User: What surface does this minibinder cover on its target, the molybdopterin synthase sulfur carrier subunit from amniotes?

Target sequence: MVPRCQVEILYFAKSAEITGVRSETISVPQEIKALQLWNEIETRHPGLADVRNQVIFAVRQEYVELGDQLLLLHSGDEIAIIPPISGG

Starting binder: SLKEEARASVRRLASVLAERGEEIVAAAKSASEKELRDFRSEKEFMRKFLKNAKRKALKYGLDKEFAKDFEYIESLLNQ

Expert: Two binder helices cover a hydrophobic patch on the target's strands, including Phe12, Ile56, Ala58 and Ala80, and reach target loops bearing Gln61, Glu62, Tyr63 and Ile85. All structures and outcomes here come from computation, not measurement. Each mutant is compared with the reference, the best design so far.

User: What does Phe49Tyr do in the binder's second helix?

Expert: It is predicted to weaken binding. Phenylalanine rests against target Ala58 and Gln61. An added hydroxyl may fit poorly there, but the mutant cannot be placed reliably enough to tell.

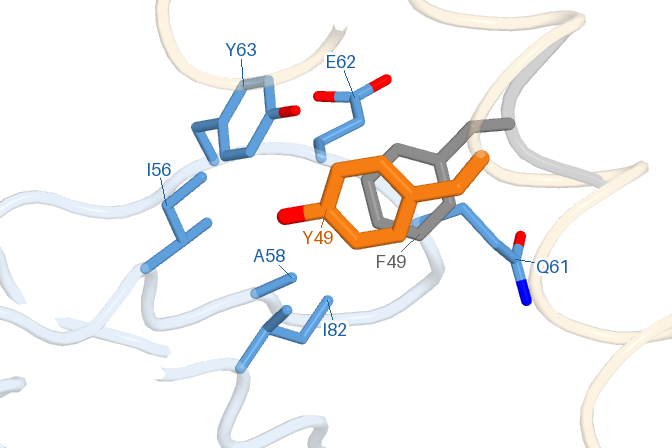
Phe49Tyr, old side chain gray and new orange, with target Ala58, Gln61 and Tyr63 in blue. Dashes in these pictures mark polar contacts in a single prediction; the text counts only contacts that most of the models share.

User: And Ser9Asn, in the first helix?

Expert: Predicted binding is essentially unchanged. Serine only grazes target Glu62, and asparagine finds no lasting partner. The starting design remains the reference.

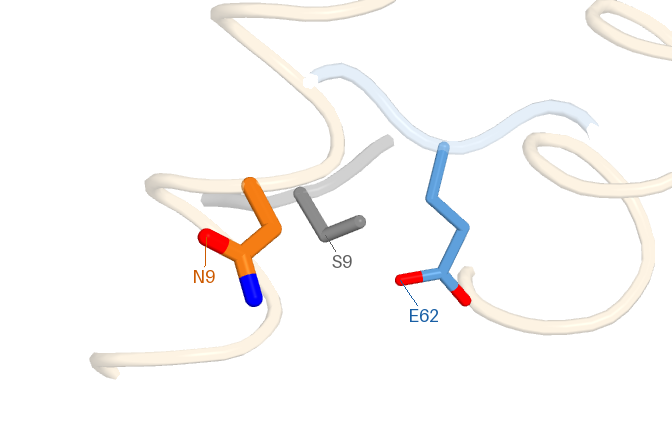
Ser9Asn beside target Glu62.

User: What about Leu13Asn, a turn along?

Expert: This is predicted to strengthen binding, and it becomes the reference. Leucine hardly reaches target Gln61 and Tyr63, whereas asparagine lies against Tyr63 and hydrogen-bonds to its backbone. A short amide seems well suited to this loop's exposed main chain.

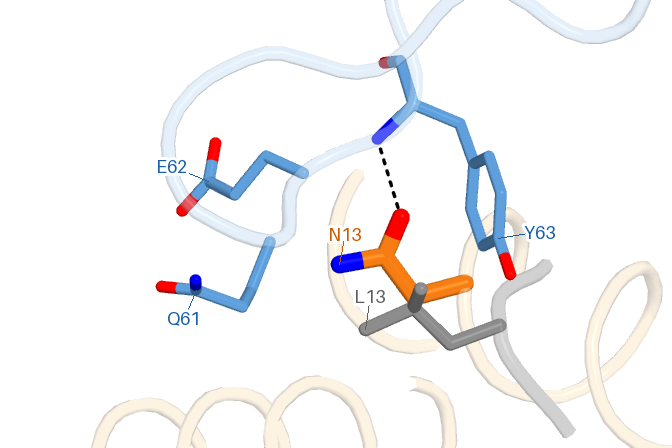
Leu13Asn with target Gln61, Glu62 and Tyr63.

User: How does Asn13Tyr compare?

Expert: Tyrosine is predicted to weaken binding. It touches target Glu62 and Tyr63 and hydrogen-bonds to Glu62, but that apparently cannot replace the lost bond to Tyr63's backbone.

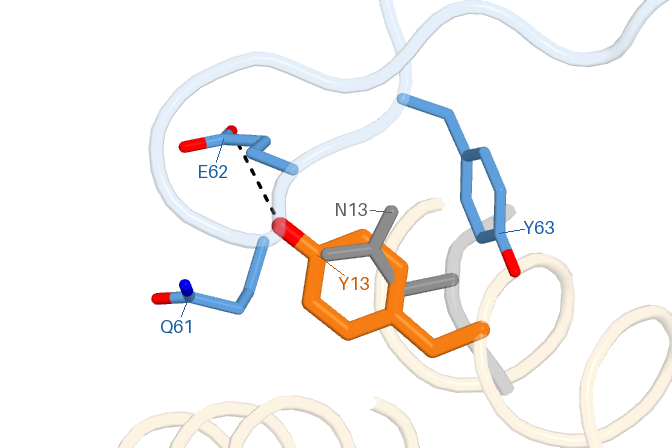
Asn13Tyr with target Gln61, Glu62 and Tyr63.

User: What happens with Ala27Met?

Expert: The substitution is predicted to weaken binding. Alanine skims target Ile85, while methionine presses on Ile85 and Ser86. However, binder Glu23 loses its hold on target Ile85, and binder Asp38 its salt bridge to target Arg22, so the bulk may disturb more than it adds.

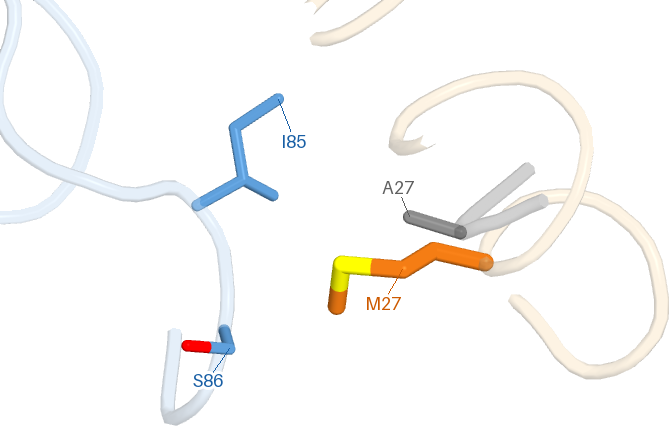
Ala27Met near target Ile85 and Ser86.

User: And Asn13Phe?

Expert: It is predicted to weaken binding. There is no dependable model of its contacts, though a phenyl ring cannot supply asparagine's hydrogen bond. The binder keeps Asn13.

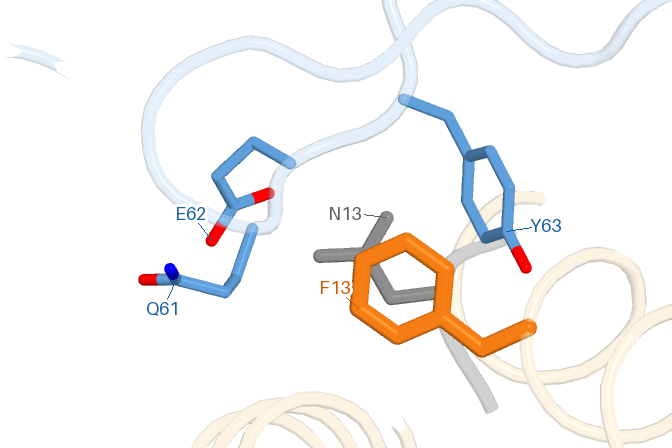
Asn13Phe with target Gln61, Glu62 and Tyr63.

User: What does Phe45Asn do in the second helix?

Expert: Predicted binding stays about level, and the reference stands. Phenylalanine covers target Leu10, Phe12 and Ala80; asparagine keeps only Phe12. New contacts from binder Asn13 and Leu17 to target Gln61 and Tyr63, respectively, may compensate.

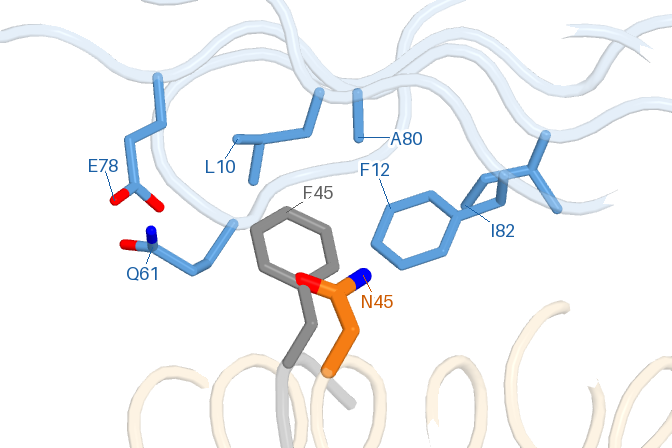
Phe45Asn with target Leu10, Phe12 and Ala80.

User: Suppose Val16Ser, Glu23Gly and Ser30Ala come together?

Expert: Together they are predicted to weaken binding. In the reference, binder Val16 meets target Ile56 and Tyr63, binder Glu23 bonds to target Ile85's backbone, and binder Ser30 has no stable partner. Lost packing or a helix loosened by glycine could matter, but the mutant's placement is uncertain and no single substitution can be blamed.

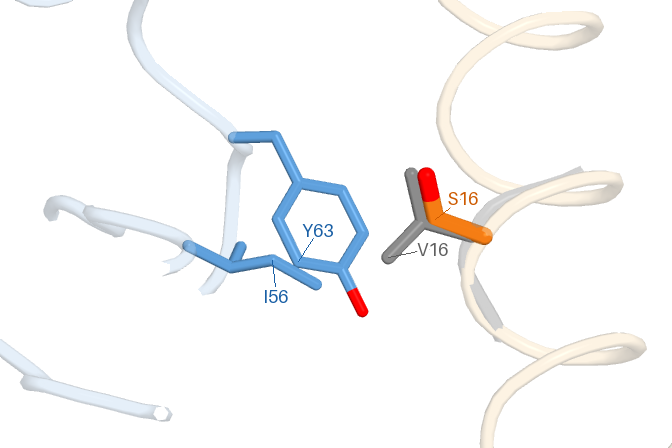
Val16Ser with target Ile56 and Tyr63.

User: What about Phe39Leu, Phe49Leu and Lys56Tyr?

Expert: This trio is predicted to strengthen binding greatly, making a new reference. Binder Leu39 still meets target Ile85. Binder Leu49 keeps target Gln61 and Tyr63 but leaves Ala58 and Glu62, and binder Tyr56 gives up lysine's salt bridge to that glutamate. Elsewhere, binder Lys34 pairs with target Glu17, and binder Leu17 reaches target Tyr63. The helices may settle better overall, though the credit cannot be divided from this mutant alone.

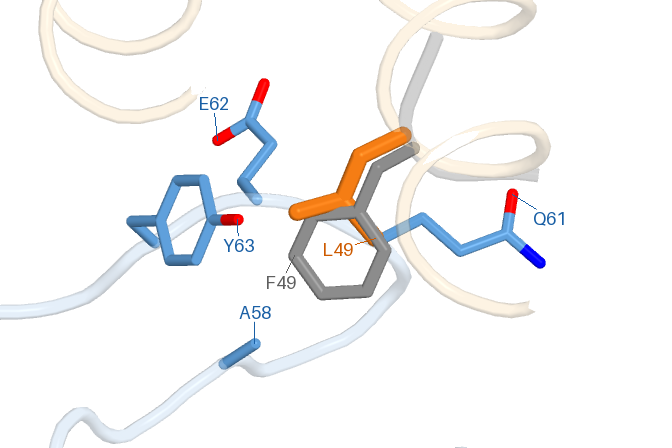
Phe49Leu with target Ala58, Gln61, Glu62 and Tyr63.

User: How does Ser41Glu fare?

Expert: Glutamate is predicted to strengthen binding and is carried forward. Serine scarcely reaches target Phe12; the longer side chain lies against that ring and forms a salt bridge with target Arg22. Both reach and charge probably help.

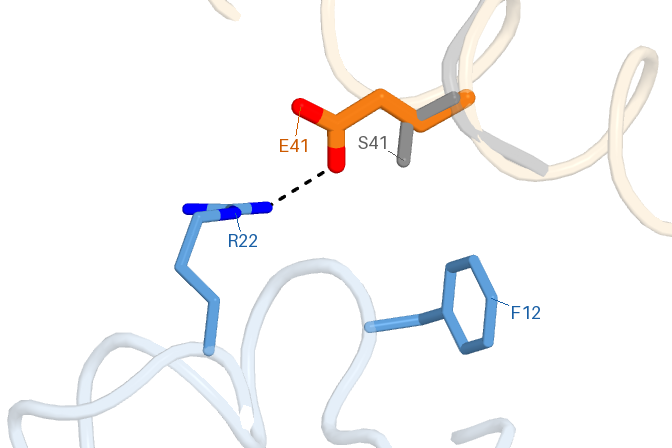
Ser41Glu with target Phe12 and Arg22.

User: And Glu42Leu next door?

Expert: It makes little predicted difference, so glutamate stays. Leucine adds target Phe12 and Ile85 to the existing Ile82 contact, but binder Asn13 loses its hydrogen bond and binder Lys34 its salt bridge, perhaps cancelling the gain.

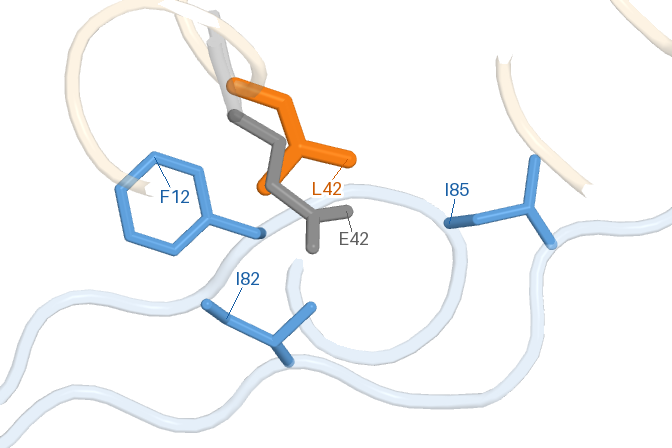
Glu42Leu with target Phe12, Ile82 and Ile85.

User: What does Asp38Leu do?

Expert: It is predicted to weaken binding sharply. Aspartate sits against target Ala13, close to the like-charged Glu17, while leucine merely brushes target Arg22. Binder Lys34 also loses target Glu17, and binder Glu41 leaves target Phe12. Those losses seem to outweigh any relief from repulsion.

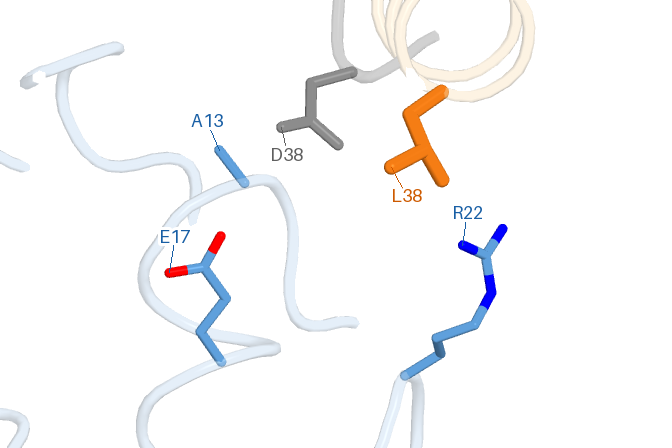
Asp38Leu with target Ala13, Glu17 and Arg22.

User: And Ser30Asn?

Expert: Predicted binding holds steady, consistent with neither side chain engaging the target for long. Serine is retained.

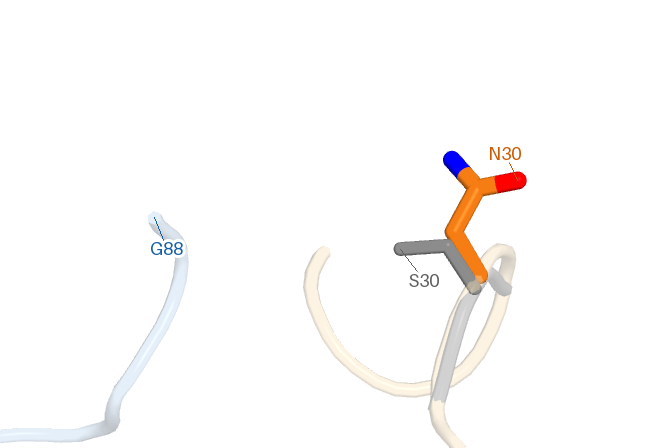
Ser30Asn with target Gly88.

User: What happens with Asn13Leu in this reference?

Expert: Restoring leucine is predicted to weaken binding substantially. It still touches target Tyr63 but cannot bond to its backbone, and binder Leu17, Asp38 and Glu41 lose contacts too. That hydrogen bond may help position the whole binder.

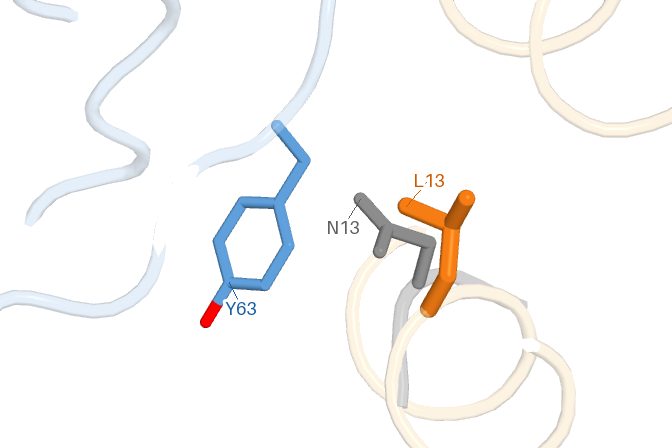
Asn13Leu beside target Tyr63, with the old binder overlaid on the new pose.

User: How about Arg20Glu, Glu35His and Glu41Gln together?

Expert: The combination is predicted to weaken binding severely. Binder position 20 keeps target Ile56 but loses Ile85 and the bond to Pro83's backbone. Binder Gln41 lacks the salt bridge to target Arg22 and only skims Phe12. Binder His35 gains a bond to target Gly88's backbone, where glutamate had no partner, but this apparently falls short. The individual effects remain unresolved.

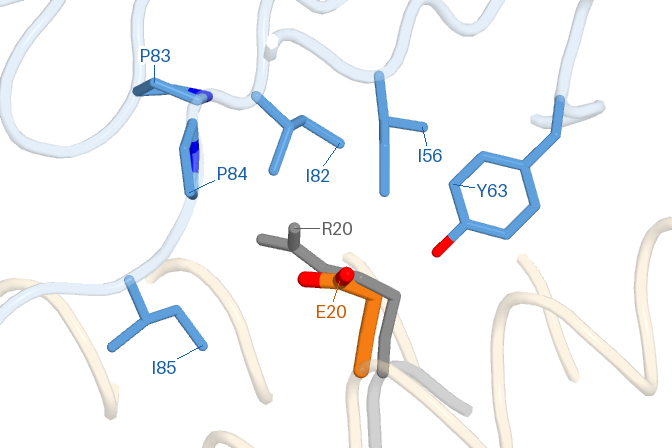
Arg20Glu with target Ile56, Pro83 and Ile85.

User: What about Leu39Phe alone?

Expert: No real change in binding is predicted, and leucine stays. Either side chain rests on target Ile85, suggesting that the earlier trio's gain owes more to binder position 49, 56 or both.

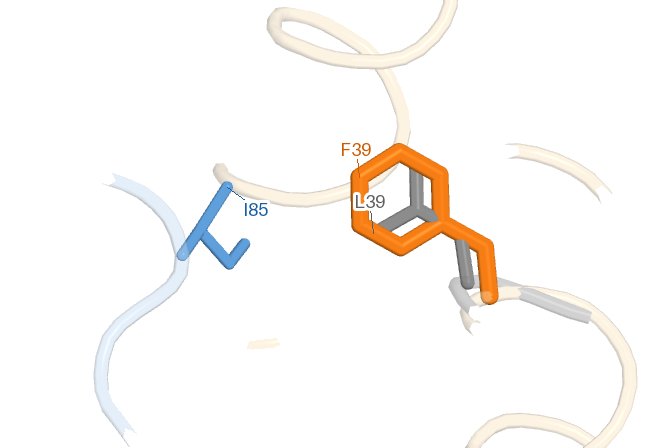
Leu39Phe beside target Ile85.

User: And Phe45Trp?

Expert: The larger ring is predicted to weaken binding. It keeps target Phe12 and Ala80 but trades Ala58 and Ile82 for Leu10, Gln61 and Glu78. Since asparagine is tolerated here in an earlier reference, awkward bulk seems a likelier cause than lost hydrophobic contact alone.

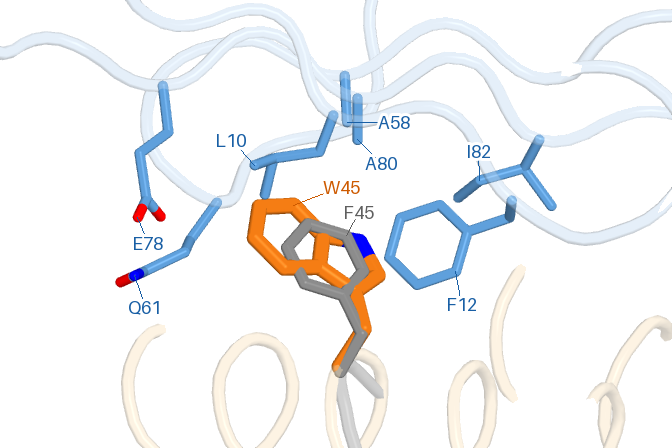
Phe45Trp with target Phe12, Ala58, Glu78, Ala80 and Ile82.

User: What do Glu35Asp, Glu42Ser and Leu49Phe do?

Expert: As a set, they are predicted to weaken binding. Binder Asp35 only grazes target Ile85, and binder Ser42 loses glutamate's firm contact with target Ile82. Binder Phe49 keeps target Tyr63 and swaps Gln61 for Glu62 and Ala58, while binder Phe45 loses that alanine. The two rings may compete, but the substitutions are not separated here.

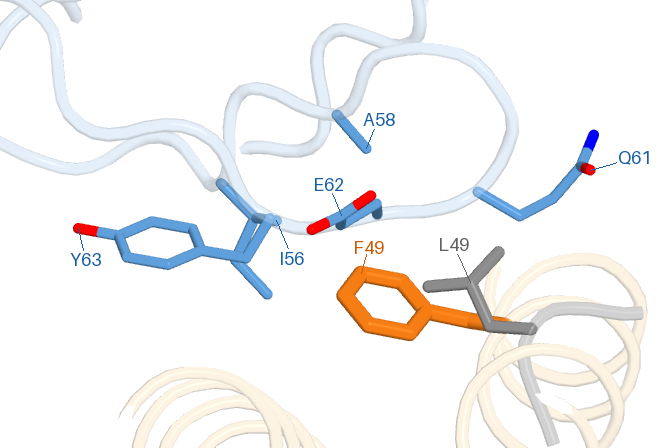
Leu49Phe with target Ala58, Gln61, Glu62 and Tyr63.

User: And Leu49Val?

Expert: Valine is predicted to strengthen binding and joins the reference. Like leucine, it meets target Gln61 and Tyr63, so its own contacts do not explain the gain. Its smaller size may let neighbours approach: binder Ser9 and Arg12 gain a hydrogen bond and a salt bridge to target Glu62, and binder Phe45 reaches target Gln61.

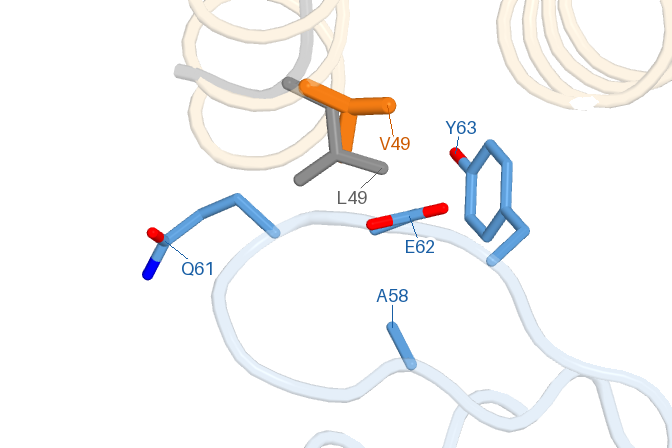
Leu49Val with target Ala58, Gln61, Glu62 and Tyr63.

User: Which design comes out best overall?

Expert: The current reference, carrying Leu13Asn, Phe39Leu, Ser41Glu, Phe49Val and Lys56Tyr. Relative to the start, these substitutions are predicted to strengthen binding greatly, and the interface is modelled with confidence.

Its sequence: SLKEEARASVRRNASVLAERGEEIVAAAKSASEKELRDLREEKEFMRKVLKNAKRYALKYGLDKEFAKDFEYIESLLNQ

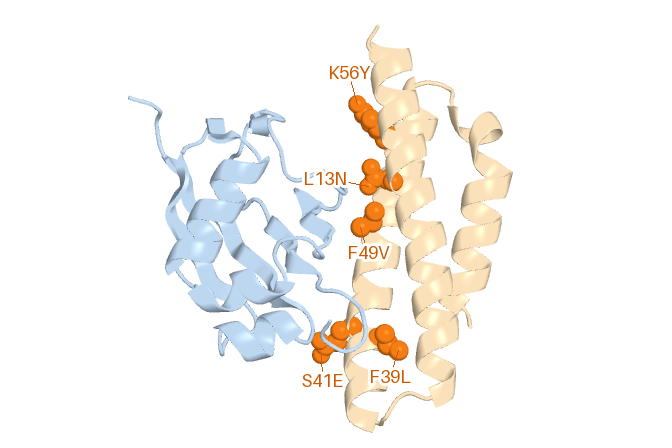
The final complex, target pale blue and binder pale orange, with side chains that differ from the start as orange spheres.

User: So what does this target want from a binder?

Expert: The predictions favor hydrophobic packing framed by well-placed polar contacts. On the binder's first helix, that means Asn13 bonding to target Tyr63's backbone and Arg20 to target Pro83's, with nonpolar binder Val16 and Leu17 between them. Support for binder Val16 and Arg20 comes only from contacts and combined substitutions, and for Leu17 from contacts alone.

On the second helix, they favor a compact aliphatic residue at 49, glutamate at 41 facing target Arg22, and aspartate at 38, near binder Lys34's salt bridge to target Glu17. Binder Phe45 covers the strand patch, though asparagine is tolerated, and position 39 accepts leucine or phenylalanine.

They disfavor leucine or aromatic rings at binder position 13, leucine at 38, and the extra bulk of methionine at 27, tryptophan at 45 or tyrosine at 49. Added contact at one position seems to help only when the rest of the interface holds together.